Student: How does a small helical binder hold a site where exposed hydrophobic side chains lie among positive charges and small polar groups? The target is a winged helix DNA-binding domain-containing protein from Acetobacteraceae, or possibly one domain of it.

Target sequence: MKKSADWLARREAALALLRRLREVDQRVGVKNSRIAFDIALLFYEGAAASPAALSVDQIAALTGYSGPTVRLVLKRLMEGETITTSRRVGKTQLYEMTPKGRSGFDEYVTALLEFNAG

Starting minibinder: MSEEFEELFEELKEAGGGDLADLLRELMSEADPSDPEAWEKIIDMMRDALEDLDNDEQKETMRRMIRLAEEVKEELQ

Folding the sequences together gives this model.
């Protein structure tokens, strides 16, 4: 396909979007980790009025990742304040996304919506 | 990343720890390989994973990964 002048101008906007999304990756603590992104996104997908509170076993079942992998990712996401402990049901610890984590993922959405409107 | 780490990642994958191997590879690719503090963080993550593993082959492979990482860290200091 030949590259038009319009394609070249749109290319610059798309590159700016990609850089913005990479900056969000870093702020939410998922940079360079597909697995960390998958797990963080799982929490974000919950209904806004009823955020997901998930156990390690639930995350593992939903993602296919092993328990040790999920625990390591949760530890790193908690260190980045994207995820925190929630309520406990019996011996089972549940986790939830923090307001900071939700705001970061909201920025992904905002960046995409602004790009699409522009 | 050294050939020795690549062999250990494959051993971990063959022992059923493929997603853990993928995660550790991702985290190591982001770290500065010449910074001993970066290696200390990697070793801490490997130790945390080791405590959660139940599979003997995965545990043994992880122990070897920790020893190799400790050797690299010592060579940098």

Tutor: It has to cover nonpolar surface while giving partners to the polar groups it takes from water. At the start, the binder's second helix runs past target Thr69, Leu72 and Arg34, while its third meets Pro68, Leu72 and Lys75. All the structures and binding changes here are computed predictions, not observations.

Student: Is binding lost with E26V and E30L in the binder's second helix?

Tutor: Yes, predicted binding declines sharply against the starting design, which remains the current lead. Binder Glu26 hydrogen-bonds to target Ser33, and Glu30 rests against target Asn32. The variant has no reliable placement, but nonpolar side chains plausibly suit this polar loop poorly.

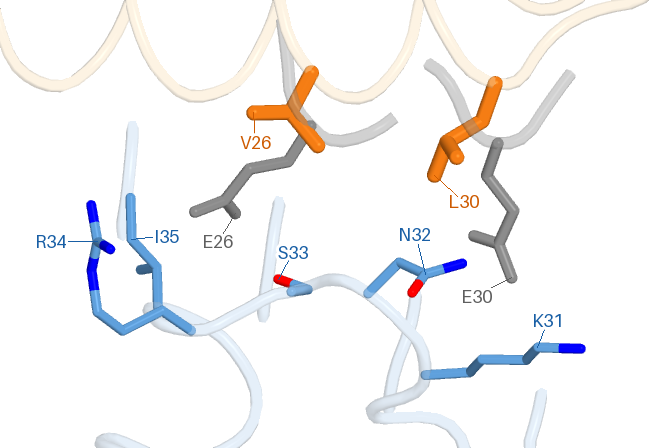
E26V and E30L near target Asn32 and Ser33, with old side chains gray, new ones orange and target residues blue. Only one of the repeated predictions is pictured each time, with dashes for its possible hydrogen bonds; only those that persist from model to model count as bonds in the text.

Student: Should the variant with L23M and L24K bind worse than the current lead?

Tutor: Yes, far worse in the prediction. Binder Leu23 nestles against target Thr69, Leu72 and Val73, and Leu24 grazes Leu72. The new contacts are uncertain. A charge beside this largely nonpolar patch may be costly, as may methionine's different shape.

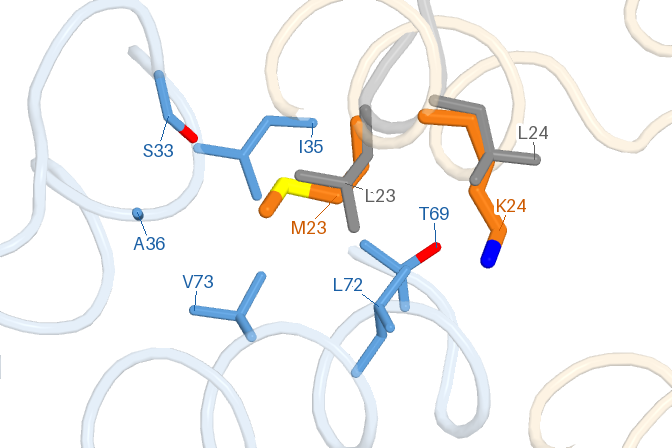
L23M and L24K near target Thr69, Leu72 and Val73.

Student: Are D22L and E26Q together deleterious to binding?

Tutor: Yes, they are predicted to be deleterious. Binder Asp22 forms a salt bridge with target Arg34, whereas leucine only brushes target Ile35. Binder Gln26 lies against target Asn32, without glutamate's hydrogen bond to Ser33. Either lost interaction could account for the decline.

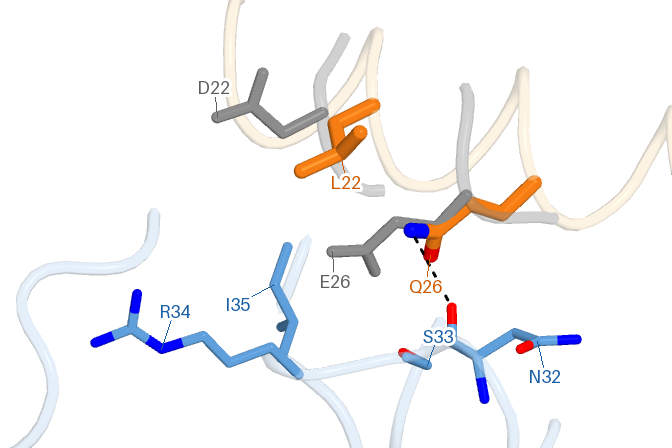
D22L and E26Q near target Asn32, Ser33, Arg34 and Ile35.

Student: Could L23R and M45R cost the binder some of its grip?

Tutor: Yes, the modelled grip loosens greatly. Binder Leu23 and Met45 reach target Leu72 from the second and third helices. No trustworthy arrangement emerges with the arginines, perhaps because they bring bulky positive groups to a hydrophobic spot already bordered by positive charge.

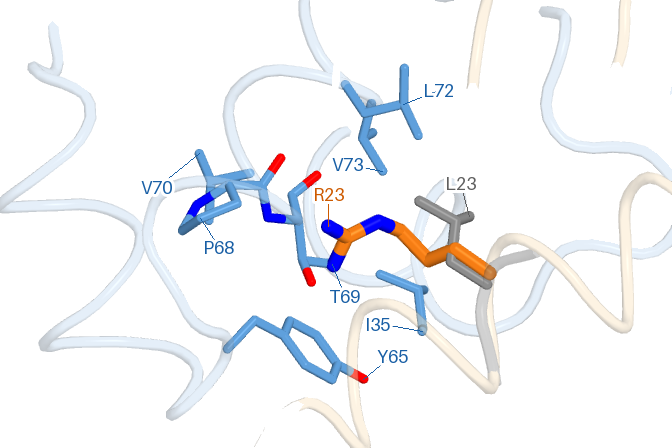
L23R overlaid on the current lead's pose, near target Ile35, Thr69, Leu72 and Val73.

Student: Is binding lost with D19E and D48S?

Tutor: Yes, computed binding falls steeply. Binder Asp19 sits against target Tyr65 and hydrogen-bonds to Thr69 and to both the side chain and backbone of Ser66. Binder Asp48 pairs with target Lys75. The variant's position is unresolved, but glutamate may be too long for that network, and serine cannot form a salt bridge.

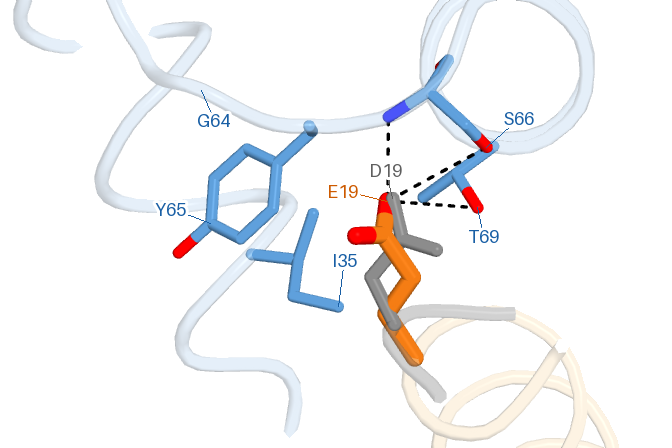
D19E near target Tyr65, Ser66 and Thr69.

Student: Should we expect weaker binding from L24I with D48N?

Tutor: Yes, it is expected to be weaker than the current lead's. Binder Ile24 loses leucine's faint touch on target Leu72, and Asn48 only skims target Lys75. Asparagine keeps aspartate's size without its charge, so the missing salt bridge is a likely cause, though neither mutation is tested alone.

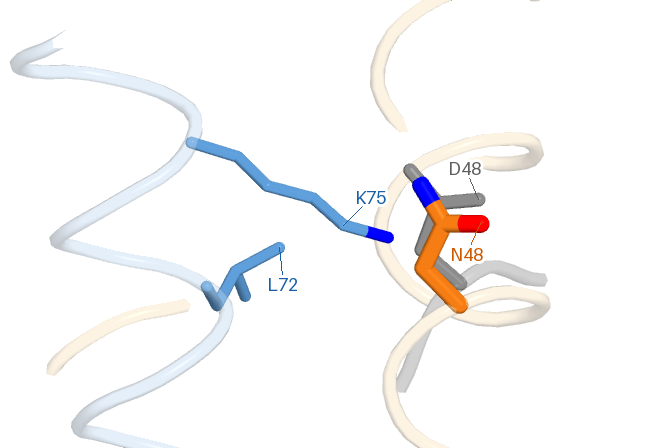
D48N near target Leu72 and Lys75.

Student: Is E26L with D52E deleterious?

Tutor: Yes, strongly so in the model. Leucine cannot make binder Glu26's hydrogen bond to target Ser33, and lengthening binder Asp52 may disturb its fit against target Pro68. Without a dependable structure for the variant, both remain inferences.

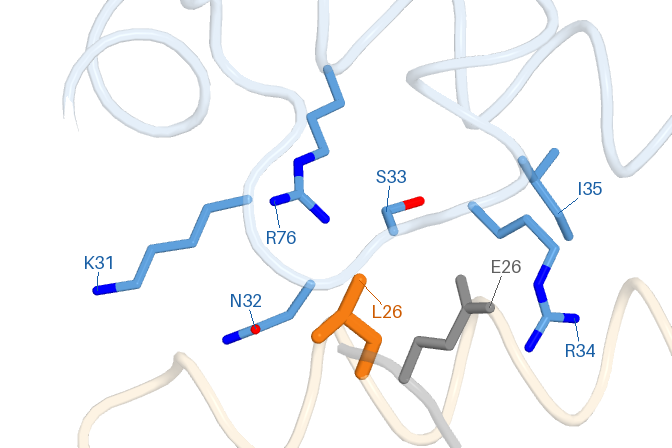
E26L near target Asn32, Ser33 and Arg34.

Student: Could D22N and E30R loosen the binder's hold?

Tutor: Yes, the predicted hold is much looser, and the binding geometry is uncertain. D22N removes the charge that pairs with target Arg34, while E30R reverses the charge beside target Asn32. A less acidic second helix probably complements this basic surface less well.

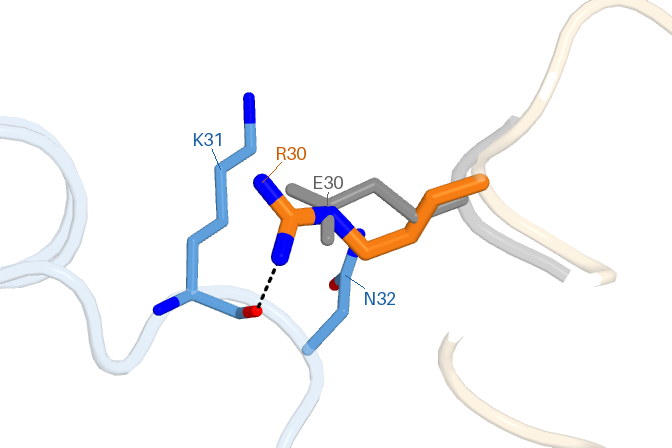
E30R near target Lys31 and Asn32.

Student: Is binding lost with S2N and L68A?

Tutor: No, predicted binding is about the same, and the current lead stays. Binder position 2 is in the opening loop and position 68 in the fourth helix. Neither keeps a contact with the target, before or after mutation.

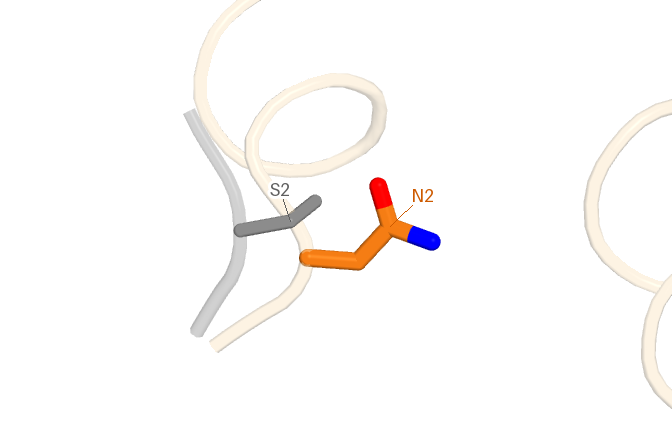
S2N, with no target residue close enough to be drawn.

Student: Should the E30D and A31M variant bind worse?

Tutor: No, it is predicted to bind better, and it becomes the current lead. Binder Asp30 still rests against target Asn32 and now hydrogen-bonds to it, suggesting that the shorter side chain positions its carboxylate better. Met31, in the binder's following loop, makes no lasting target contact, nor does the alanine it replaces, but an indirect contribution is possible.

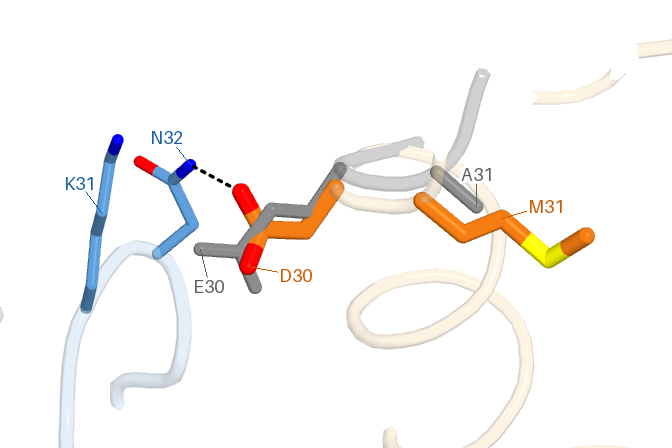
E30D and A31M near target Lys31 and Asn32.

Student: Are E26S and A49M deleterious on that background?

Tutor: Yes, the computed loss is large, with no clear docking arrangement. Serine may be too short to reach target Ser33 as binder Glu26 does. In the third helix, binder Ala49 already touches target Leu72, so methionine might crowd it.

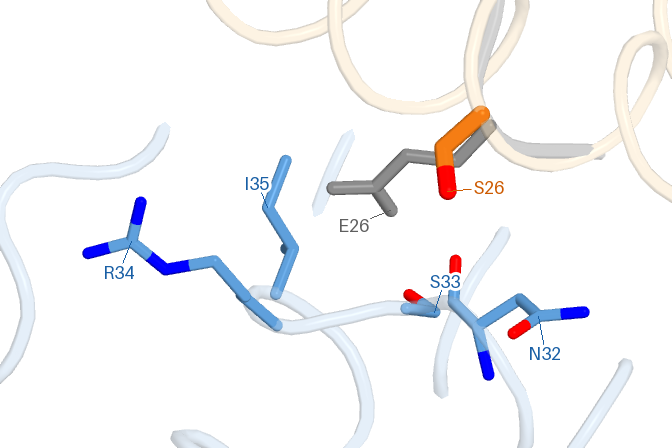
E26S overlaid on the current lead's pose, near target Ser33 and Arg34.

Student: Could L23S and K41N cost some grip?

Tutor: Yes, a great deal of predicted grip. Binder Leu23 fits against target Ile35, Thr69, Leu72 and Val73, which serine hardly reaches. Yet binder Asn41 gains a hydrogen bond to target Glu79, where lysine has no steady contact. Binder Leu24 also meets target Leu72, Met45 meets Lys75, and Asp30 forms a salt bridge with Arg76. A hydroxyl in nonpolar surroundings, or the loss of the lysine, may outweigh these gains.

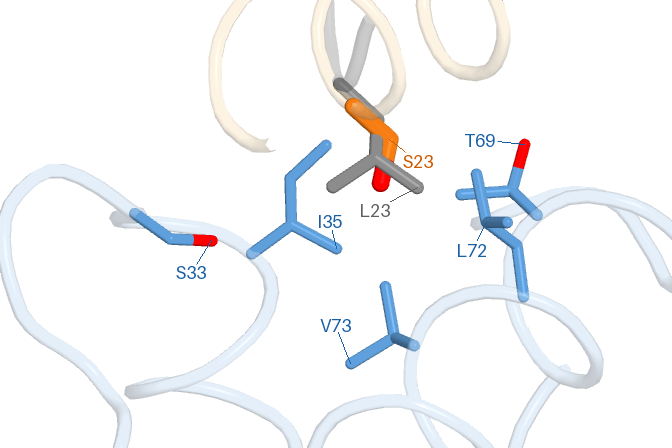
L23S near target Ile35, Thr69, Leu72 and Val73.

Student: Is binding lost with L20R and L23N?

Tutor: Yes, modelled binding drops heavily, and the variant cannot be placed with confidence. Binder Leu20 hydrogen-bonds to target Thr69 through its backbone, which arginine could in principle also do. Arginine might instead upset local packing, or Asn23 might bury an amide without partners.

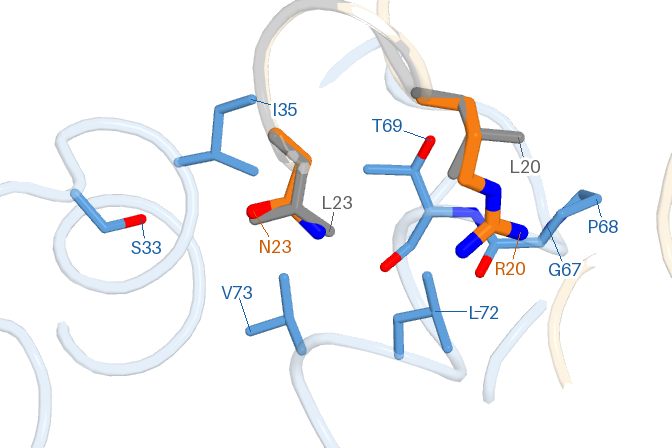
L20R and L23N overlaid on the current lead's pose, near target Pro68, Thr69 and Leu72.

Student: Should D19Y with L24F bind worse than the current lead?

Tutor: Yes, it is expected to bind far worse. Tyrosine is unlikely to reproduce binder Asp19's compact hydrogen bonding to target Ser66 and Thr69. Binder Leu24 has no stable target contact in this lead, and with the variant's placement in doubt, phenylalanine's role is unclear.

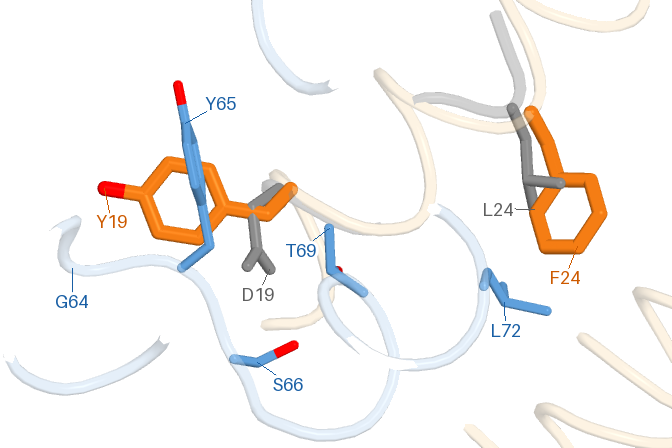
D19Y and L24F near target Tyr65, Ser66, Thr69 and Leu72.

Student: Is K13R with L23A deleterious?

Tutor: No, it is predicted to be advantageous, and both mutations join the current lead. Binder position 13, in the first helix, has no steady target contact either way. Binder Ala23 only grazes the patch that leucine covers. Meanwhile binder Leu24 settles against target Leu72, Met45 reaches Lys75, and Asp30 leaves Asn32 for a salt bridge with Arg76.

A small side chain may let the helices seat differently. But the L23S variant gains those same contacts and fares far worse, so contacts alone don't explain this. Alanine may be easier to bury than serine, though the accompanying mutations differ too.

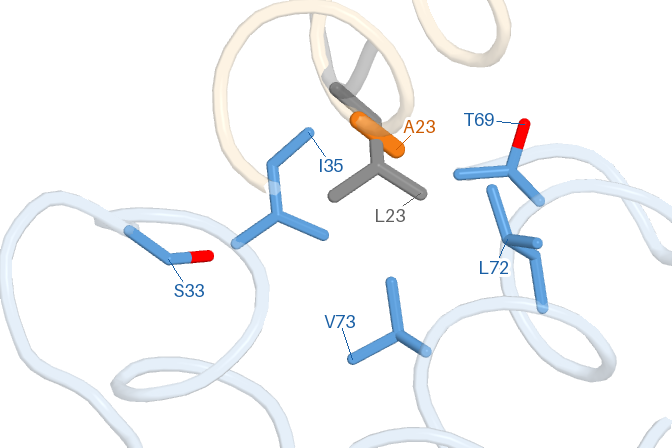
L23A near target Ile35, Thr69, Leu72 and Val73.

Student: Could M45E and A49V, in the third helix, cost the binder some grip?

Tutor: No, the computed grip tightens, making this the current lead. Binder Glu45 keeps methionine's contact with target Leu72 and Arg76, though not Lys75, and adds a salt bridge to Arg76. Binder Val49 reaches Leu72, which Ala49 no longer steadily touches, and binder Leu27 joins it there.

There are trade-offs. Glu45 lies near the like charge of target Glu79, as binder Lys41 now does against target Arg76. Binder Asp30 loses its bridge to Arg76, and Asp48 its packing against Lys75. The new charge pair and fuller cover of Leu72 plausibly outweigh these, but the credit can't be divided.

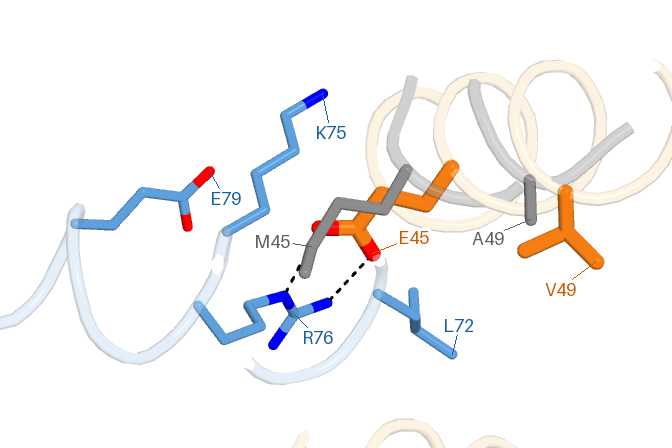
M45E and A49V near target Leu72, Lys75, Arg76 and Glu79.

Student: Which design comes out best overall?

Tutor: The one carrying K13R, L23A, E30D, A31M, M45E and A49V. It is predicted to bind far better than the start, with a confidently modelled interface.

Final sequence: MSEEFEELFEELREAGGGDLADALRELMSDMDPSDPEAWEKIIDEMRDVLEDLDNDEQKETMRRMIRLAEEVKEELQ

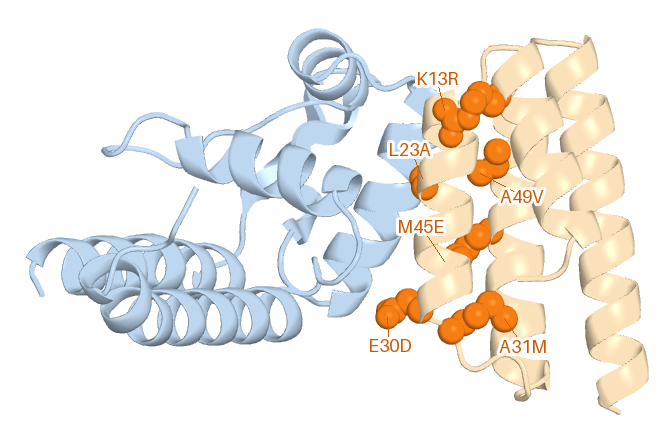
The final complex, with the target pale blue, the binder pale orange and side chains that differ from the start as orange spheres.

Student: So what does this target want from a binder?

Tutor: The predictions favor acidic side chains around a well-fitted nonpolar center. On the binder's second helix, Asp19 hydrogen-bonds to target Ser66 and Thr69, Asp22 pairs with Arg34, and Glu26 engages Ser33 and the backbone of Arg34. On the third, Glu45, Asp48 and Asp52 pair with target Arg76, Lys75 and Arg71 respectively, while Lys41 answers target Glu79.

In the center, binder Leu24, Leu27 and Val49 surround target Leu72, Leu53 covers target Pro68, and the backbone of Leu20 bonds to target Thr69. Small, nonpolar alanine is favored at binder position 23.

The predictions disfavor variants that enlarge binder Asp19, remove the charge at 22, 26 or 48, or put polar or charged side chains at 20, 23 or 24. Since the mutations all come in pairs, each preference is an inference about the position.